# Substitutions in a minibinder against 2-C-methyl-D-erythritol 2,4-cyclodiphosphate synthase

A loop proline, flanked by a cysteine and a tyrosine, marks the binding site on bacterial 2-C-methyl-D-erythritol 2,4-cyclodiphosphate synthase. A 63-residue minibinder covers it and the surrounding surface with helix 2, helix 3 and their connecting loop.

Target sequence: MSTSLRIGHGFDTHRLEPGDGVTLGGVFIECPYRIVAHSDGDVLIHALCDALLGAIGGGDIGRLFPDSDPQYKGIDSRRLLAEVMRRIGDAGYGVVNADLSLIAQVPRVAPHVEAMRTALADALGIGRDRVNVKATTNEGMDAIGSREGLAAHAVVLLHGG

Starting binder: GREELLREFERVLAEYVRLLRKKGASEREIREEAARPRKFLAENPDFPDDAILMVENRIKKLQ

A model of the two together, with the target as the first chain:
């Protein structure tokens, strides 16, 4: 009974450089930056993947999708999430809910949160009301405040069996 | 100040529009391209400097 529930937490961060936009939570947002990453750099999805893997004791996204593997260059991170979800299912688990936080000075994500919730809920196979996405700035402080990077946290609850 | 940055944004956007027209963009394409930085500024009203940078990046690609 009590072993049917698992929590996982993920954290990810990426550098920003001048560019034409960022992909966050499966949604492309036009802005004067790009994320520096081997994939599309979707920091919300990456944190979510790490949370999911953490919940099953399955390592982290870097182990499954190494930067040295050219098949992942430029890949849509939703495809990485789909593979992680296959592994969650194979381990006998399903997702109860997910809660994500973005820490970014720019772009503001409030206008895009509903689209992100829909994309993430679809990928997780759960209702939209079980996915939350929220954001905060770093108040202009440090590397995030100066637009040098952004970060994300994700927490998931799984149930098994 | 903010007023200065908003005037600079409009100046830089007008230059972008001029360059697009010079390169043969249609009036529809010009409206769509000008709408993108304006949408960004509307969504990010506290960051007109980033809106200016967005337009500057696009001008740089045309040159």
């Amino acid at each position: 009974m009590s072993t049917s529930l698992r929590i996982g937490h993920g954290f990810d961060t990426h550098r920003l450089e001048p560019g034409d936009g960022v992909t966050l939570g499966g949604v492309f947002i036009e802005c004067p930056y790009r994320i520096v990453a081997h994939s599309d750099g979707d920091v919300l999805i990456h944190a979510l993947c790490d949370a999911l893997l953490g919940a099953i004791g399955g390592g982290d996204i870097g182990r499954l999708f190494p930067d040295s593997d050219p098949q992942y260059k430029g890949i849509d991170s939703r495809r990485l999430l789909a593979e992680v979800m296959r592994r969650i299912g194979d381990a006998g688990y399903g997702v109860v809910n997910a809660d994500l936080s973005l820490i970014a000075q720019v772009p503001r994500v409030a206008p895009h949160v509903e689209a992100m919730r829909t994309a993430l809920a679809d990928a997780l196979g759960i209702g939209r009301d079980r996915v939350n996405v929220k954001a905060t700035t770093n108040e202009g402080m440090d590397a995030i405040g100066s637009r040098e990077g952004l970060a994300a946290h994700a927490v998931v609850l799984l149930h098994g069996g | 100040g903010r007023e200065e940055l908003l005037r600079e944004f409009e100046r830089v956007l007008a230059e972008y529009v001029r360059l697009l027209r010079k390169k043969g963009a249609s009036e529809r394409e010009i409206r769509e391209e000008a709408a993108r930085p304006r949408k960004f500024l509307a969504e990010n009203p506290d960051f007109p400097d980033d809106a200016i940078l967005m337009v500057e990046n696009r001008i740089k690609k045309l040159q």

Target Pro32 initially meets binder Phe40, Leu53, Met54 and Asn57. Each mutant is made from, and compared with, the working design, meaning the best so far. All structures and binding effects, however plausible, are computed rather than measured.

## 1. N57Q

The predicted effect of N57Q is to improve binding. On binder helix 3, Gln57 keeps the hydrogen bond that asparagine makes to the backbone of target Pro32 and also rests against that residue, probably thanks to its extra methylene. Binder Asp46 gains a salt bridge to target Arg108. This mutant becomes the working design.

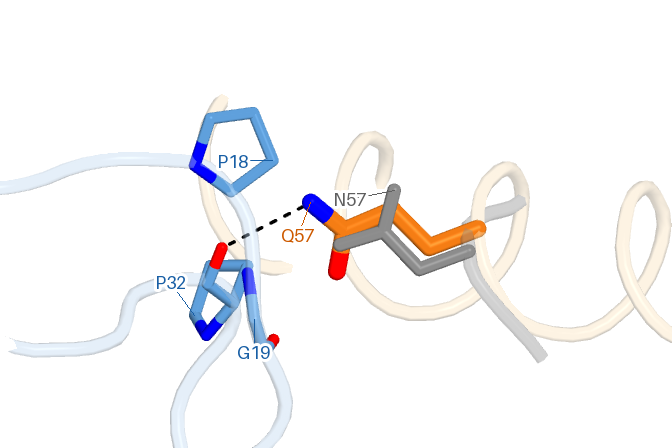
N57Q, with the old side chain gray, the new one orange, and target Pro18, Gly19 and Pro32 blue. Throughout, dashed lines are the polar contacts of just the one model drawn; the text counts only contacts that most of the models share.

## 2. F40N/D49Y

In the F40N/D49Y mutant, predicted binding is far weaker than in the working design. Binder Phe40, on helix 2, lies against target Cys31, Pro32 and Val106, while Asp49, on helix 3, pairs with target Arg147. The mutant cannot be placed reliably, and lost nonpolar packing, lost charge or both could be responsible.

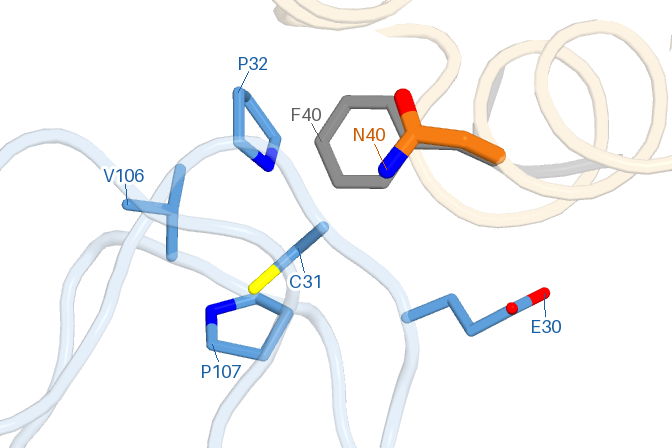
F40N beside target Cys31, Pro32 and Val106.

## 3. F40L/D50V/R58E

Following F40L/D50V/R58E, predicted binding is sharply reduced, and no dependable binding geometry emerges. Leucine removes the binder's Phe40 ring. On helix 3, valine cannot reproduce Asp50's hydrogen bond to target Tyr33 or salt bridge to target Arg147, and glutamate reverses the charge with which Arg58 pairs with target Glu30. These effects cannot be separated.

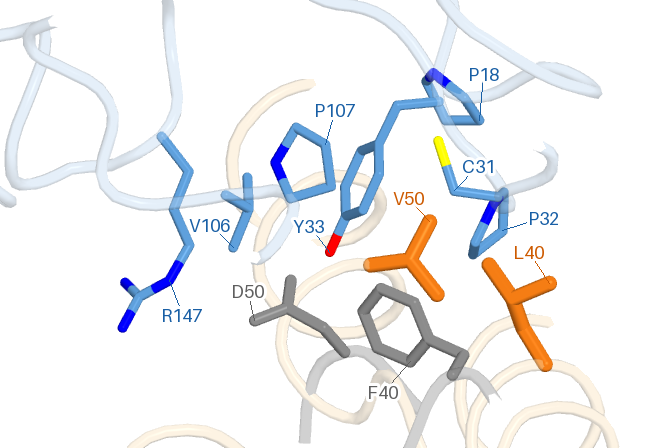
D50V and F40L near target Pro32, Tyr33, Val106 and Arg147.

## 4. E43Q/F47T

E43Q/F47T does essentially nothing to predicted binding. On binder helix 2, Gln43 stays against target Pro111 but trades a hydrogen bond to target His112 for a backbone-mediated one to Arg108. In the binder loop, Thr47 only grazes the target, whereas phenylalanine covers its Gln105, Val106 and Arg108. A new contact between binder Met54 and target Glu30 may compensate. Neither substitution is kept.

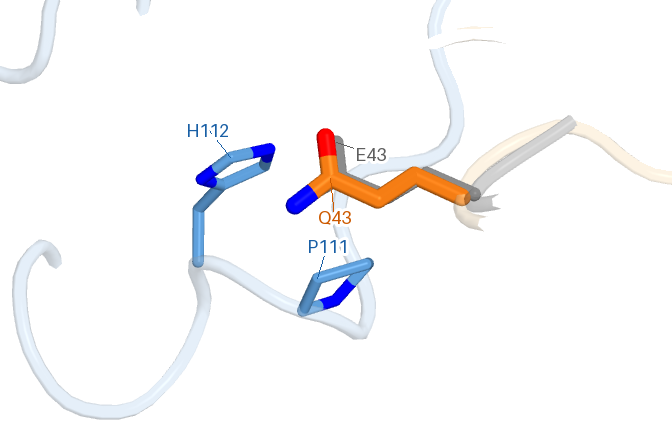
E43Q beside target Pro111 and His112.

## 5. K39H/D50W

The K39H/D50W mutant is predicted to hold the target far more weakly. Binder Lys39, on helix 2, only brushes target His112, so the likelier cause is bulky, neutral tryptophan replacing the carboxylate that links target Tyr33 and Arg147. Without a reliable model of the complex, this remains an inference.

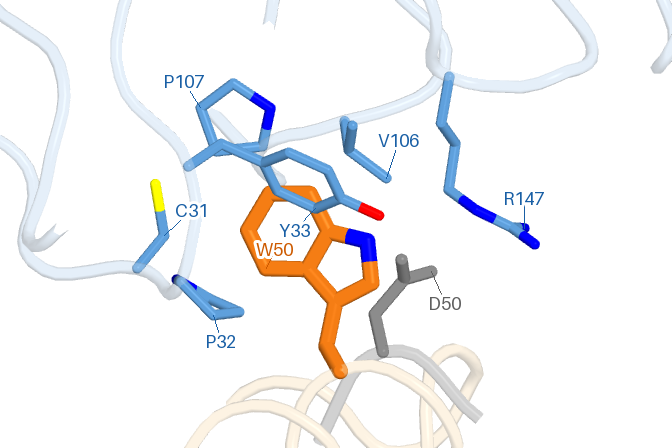
D50W near target Tyr33, Val106 and Arg147.

## 6. R2Y/L19V/F47Y

Following R2Y/L19V/F47Y, computed binding is reduced. Binder Tyr47 adds a hydrogen bond to target Gln105 and shifts its packing from target Arg108 to Arg147, while binder Asp50 gains packing against target Pro32 and Arg147. The contacts do not explain the decline. Positions 2 and 19, on helix 1, make no lasting target contact before or after, but could affect the binder's fold.

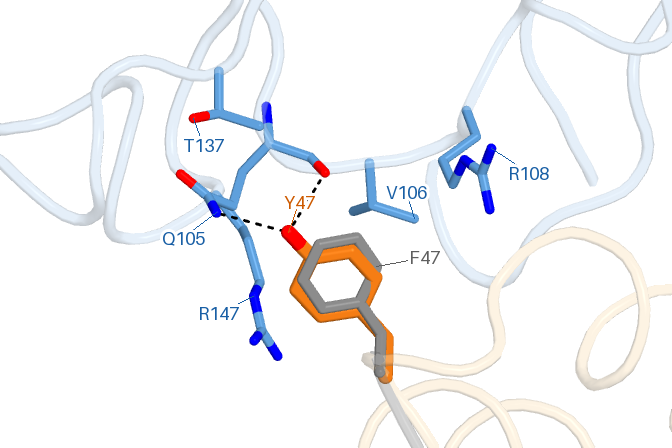
F47Y among target Gln105, Val106, Arg108 and Arg147.

## 7. F47H/E56R/R58K

The modelled effect of F47H/E56R/R58K is to strengthen binding. Binder His47 keeps a ring against target Gln105 and Val106, leaves Arg108, and hydrogen-bonds to the Gln105 backbone and Arg147. On helix 3, position 56 stays clear of the target, Lys58 preserves the salt bridge to target Glu30, and Met54 gains contact with that glutamate. Histidine's small polar ring plausibly helps, although it is not tested alone. All three substitutions are carried forward.

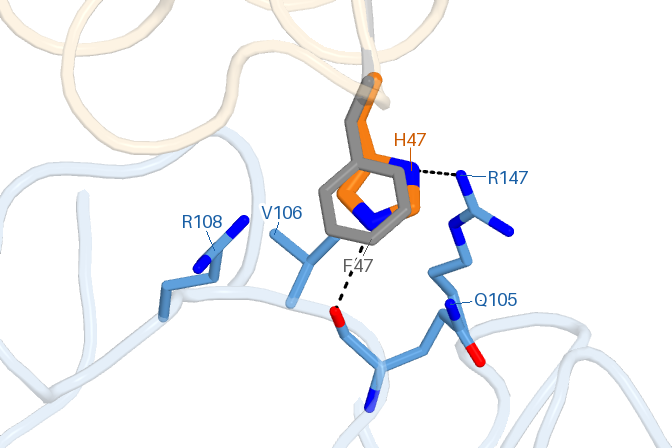
F47H among target Gln105, Val106, Arg108 and Arg147.

## 8. N44A

In the N44A mutant, predicted binding is weaker than in the working design. Alanine still touches target Arg108 but lacks the amide with which binder Asn44 hydrogen-bonds to its backbone. Binder His47 also loses packing against target Gln105 and Val106, as does binder Asp50 against target Tyr33, suggesting that this bond positions the whole loop.

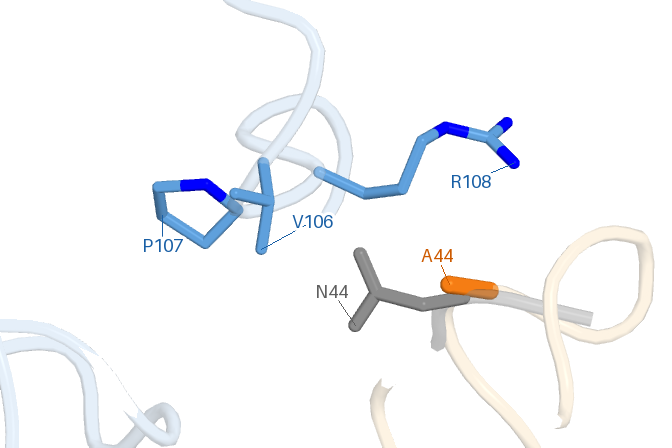
N44A beside target Val106, Pro107 and Arg108.

## 9. E43R/D50S

After E43R/D50S, predicted binding falls steeply. Binder Ser50 retains the hydrogen bond and packing with target Tyr33 but loses target Val106 and the salt bridge to Arg147. Binder Arg43 exchanges the bond to target His112 for a backbone-mediated one to Arg108, and binder Arg36 loses packing against target Glu30. Both substitutions remove negative charge near target arginines, so either may contribute.

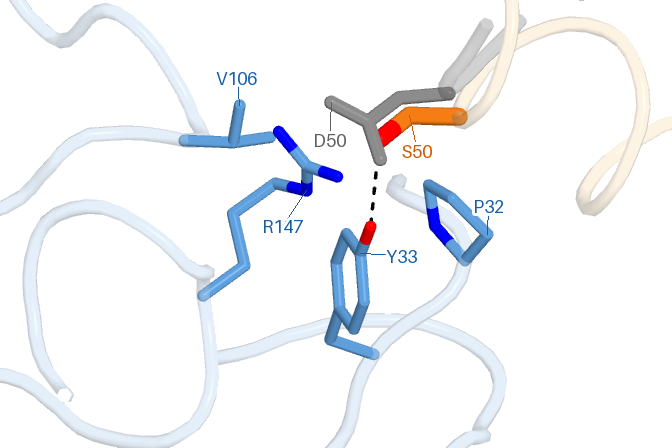
D50S near target Pro32, Tyr33, Val106 and Arg147.

## 10. E43H

E43H has essentially no effect on computed binding. Binder His43 remains against target Pro111 without the hydrogen bond to target His112, which suggests that this bond is worth little. The working design keeps glutamate.

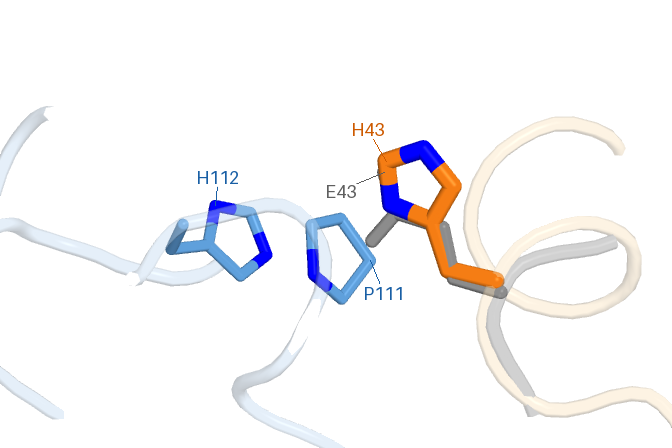
E43H beside target Pro111 and His112.

## 11. L53F

The L53F mutant is expected to bind about as strongly as the working design. On binder helix 3, the larger ring keeps leucine's contacts with target Pro32 and Tyr33 and reaches Pro18. Binder Gln57, however, stops packing against target Pro32, perhaps cancelling the gain. The substitution is not adopted.

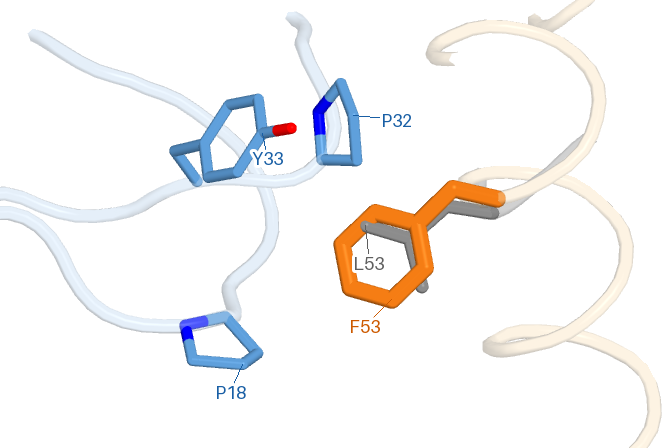
L53F near target Pro18, Pro32 and Tyr33.

## 12. R36M

Following R36M, predicted binding is reduced. On binder helix 2, methionine lies against target Glu30 as arginine does, but cannot form its salt bridge. The bridge from binder Lys58 to the same glutamate also disappears. Packing alone appears insufficient at this acidic part of the site.

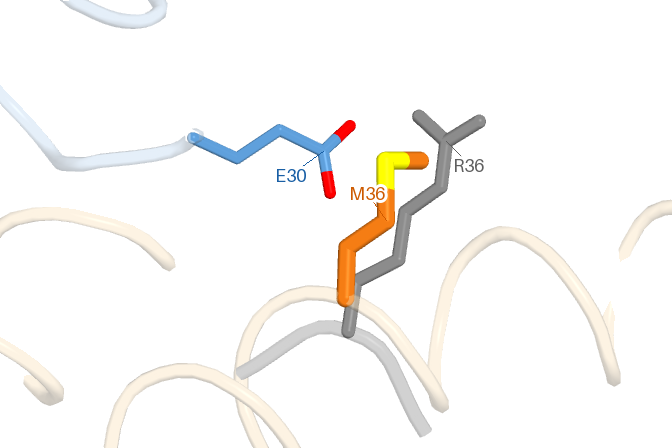
R36M beside target Glu30.

## 13. F40L

The predicted effect of F40L alone is to weaken binding greatly. Binder Leu40 touches target Cys31 and Pro32 but no longer Val106. Binder His47 loses its packing against target Gln105 and Val106, and binder Glu43 its bond to target His112, although binder Met54 gains contact with target Cys31. The phenyl ring seems to span two target loops in a way the smaller leucine cannot.

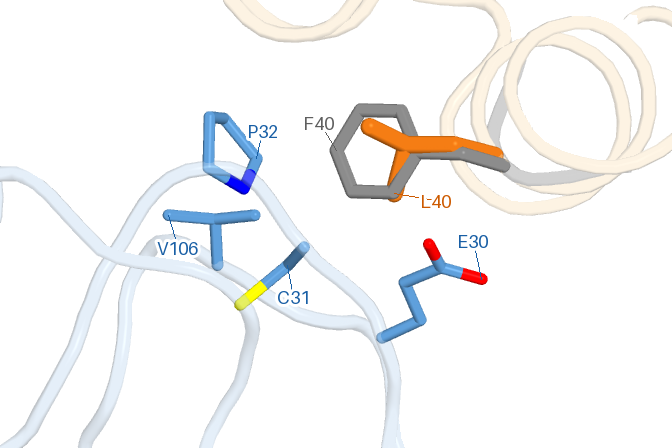
F40L among target Glu30, Cys31, Pro32 and Val106.

## 14. F40L/H47S/K61E

In the F40L/H47S/K61E mutant, modelled binding is weaker. Binder Leu40 again misses target Val106, and binder Ser47 retains only the hydrogen bond to target Arg147. Charge reversal at Lys61, on helix 3, removes a salt bridge to target Asp20, and binder Lys58 loses its bridge to target Glu30. The contacts do not explain why the penalty is milder than for F40L alone.

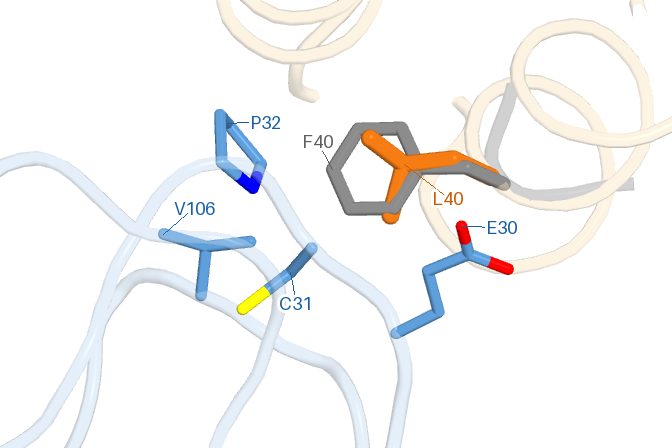
F40L, from the triple mutant, near target Cys31, Pro32 and Val106.

## 15. L53M/Q57M

Following L53M/Q57M, predicted binding is enhanced. Binder Met53 maintains contact with target Pro32 and Tyr33. Binder Met57 gives up the hydrogen bond and packing at target Pro32 and settles against Pro18 and Gly19, a surface that plausibly suits a flexible nonpolar chain. Binder His47 gains packing against target Arg147, while binder Asp50 leaves target Val106. Both methionines enter the working design, with their separate contributions unresolved.

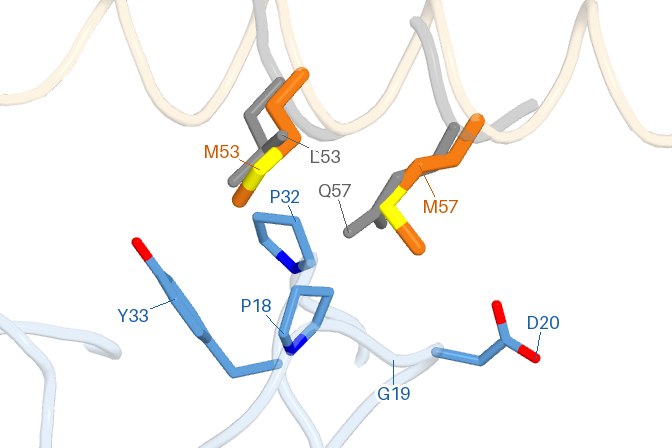
Q57M and L53M near target Pro18, Gly19, Pro32 and Tyr33.

## 16. M53L/M57N

The computed effect of M53L/M57N, which restores the starting residues, is to reduce binding. Binder Leu53 meets target Pro32 and Tyr33 as methionine does, but the shorter binder Asn57 loses target Pro18 and only skims Gly19 and Pro32. Binder His47 also loses packing against target Arg147. Position 57 is the likelier cause, though it is not isolated.

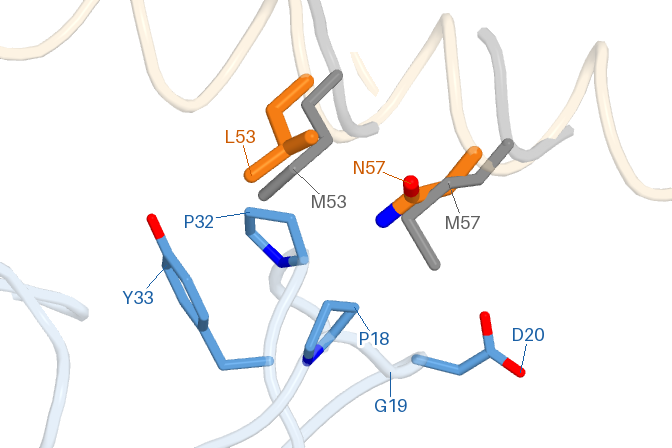
M53L and M57N near target Pro18, Gly19, Pro32 and Tyr33.

## 17. N44A/K58D/K61E

In the N44A/K58D/K61E mutant, predicted binding is far weaker, and the binder's placement is uncertain. Alanine removes the amide that bonds to the backbone of target Arg108, and acids replace the lysines paired with target Glu30 and Asp20. Charge repulsion probably adds to the penalty seen with N44A alone.

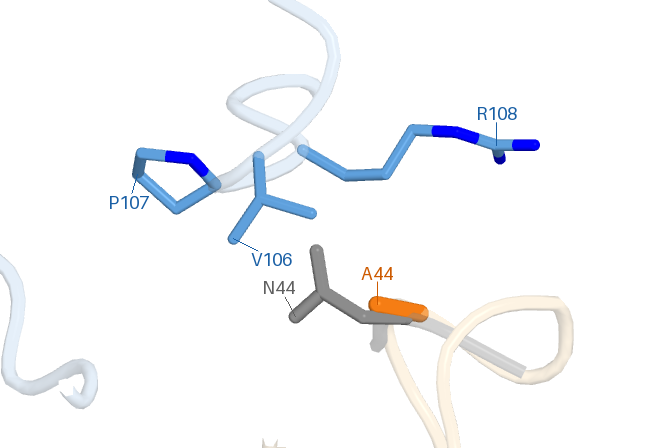
N44A near target Val106, Pro107 and Arg108, with the mutant superimposed on the working design's pose.

## 18. R36Q/E43Q

After R36Q/E43Q, predicted binding is greatly reduced. The glutamines still touch target Glu30 and Pro111, respectively, but Glu30 loses its salt bridges to binder positions 36 and 58, and the hydrogen bond to target His112 disappears. Earlier tolerance at position 43 points toward R36Q, although the contacts do not clearly explain why the loss exceeds that of R36M.

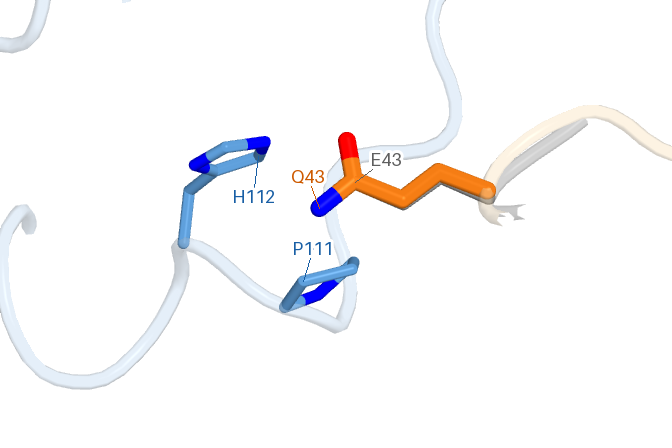
E43Q beside target Pro111 and His112.

## The final design

The best design overall is mutant 15, which carries F47H/L53M/E56R/N57M/R58K relative to the start. It is predicted to bind far better than the starting binder, with a confidently modelled interface.

Final binder: GREELLREFERVLAEYVRLLRKKGASEREIREEAARPRKFLAENPDHPDDAIMMVRMKIKKLQ

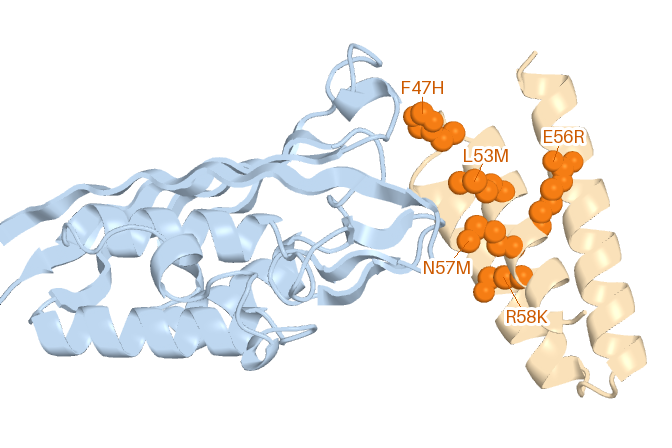
The final complex, with the target pale blue, the binder pale orange, and side chains that differ from the start as orange spheres.

## What the target wants from a binder

The predictions favor a nonpolar centre with complementary charges on either side. Binder Phe40 spans target Cys31, Pro32 and Val106, and even leucine is a poor replacement. Methionines at binder positions 53 and 57 are favored as a pair, extending coverage from target Pro32 and Tyr33 to Pro18 and Gly19.

In the binder loop, the models prefer Asn44 for its hydrogen bond to the backbone of target Arg108. His47, supported only in combination, offers both packing and hydrogen bonds. Binder position 43 is more permissive, accepting histidine without evident cost.

Positive binder residues at 36, 58 and 61 suit target Glu30 and Asp20, while binder Asp49 and Asp50 suit target Arg147. Of these, only Arg36 is tested alone. The predictions argue against neutralizing or reversing these charges, removing the amide at position 44, or shrinking the aromatic side chain at position 40.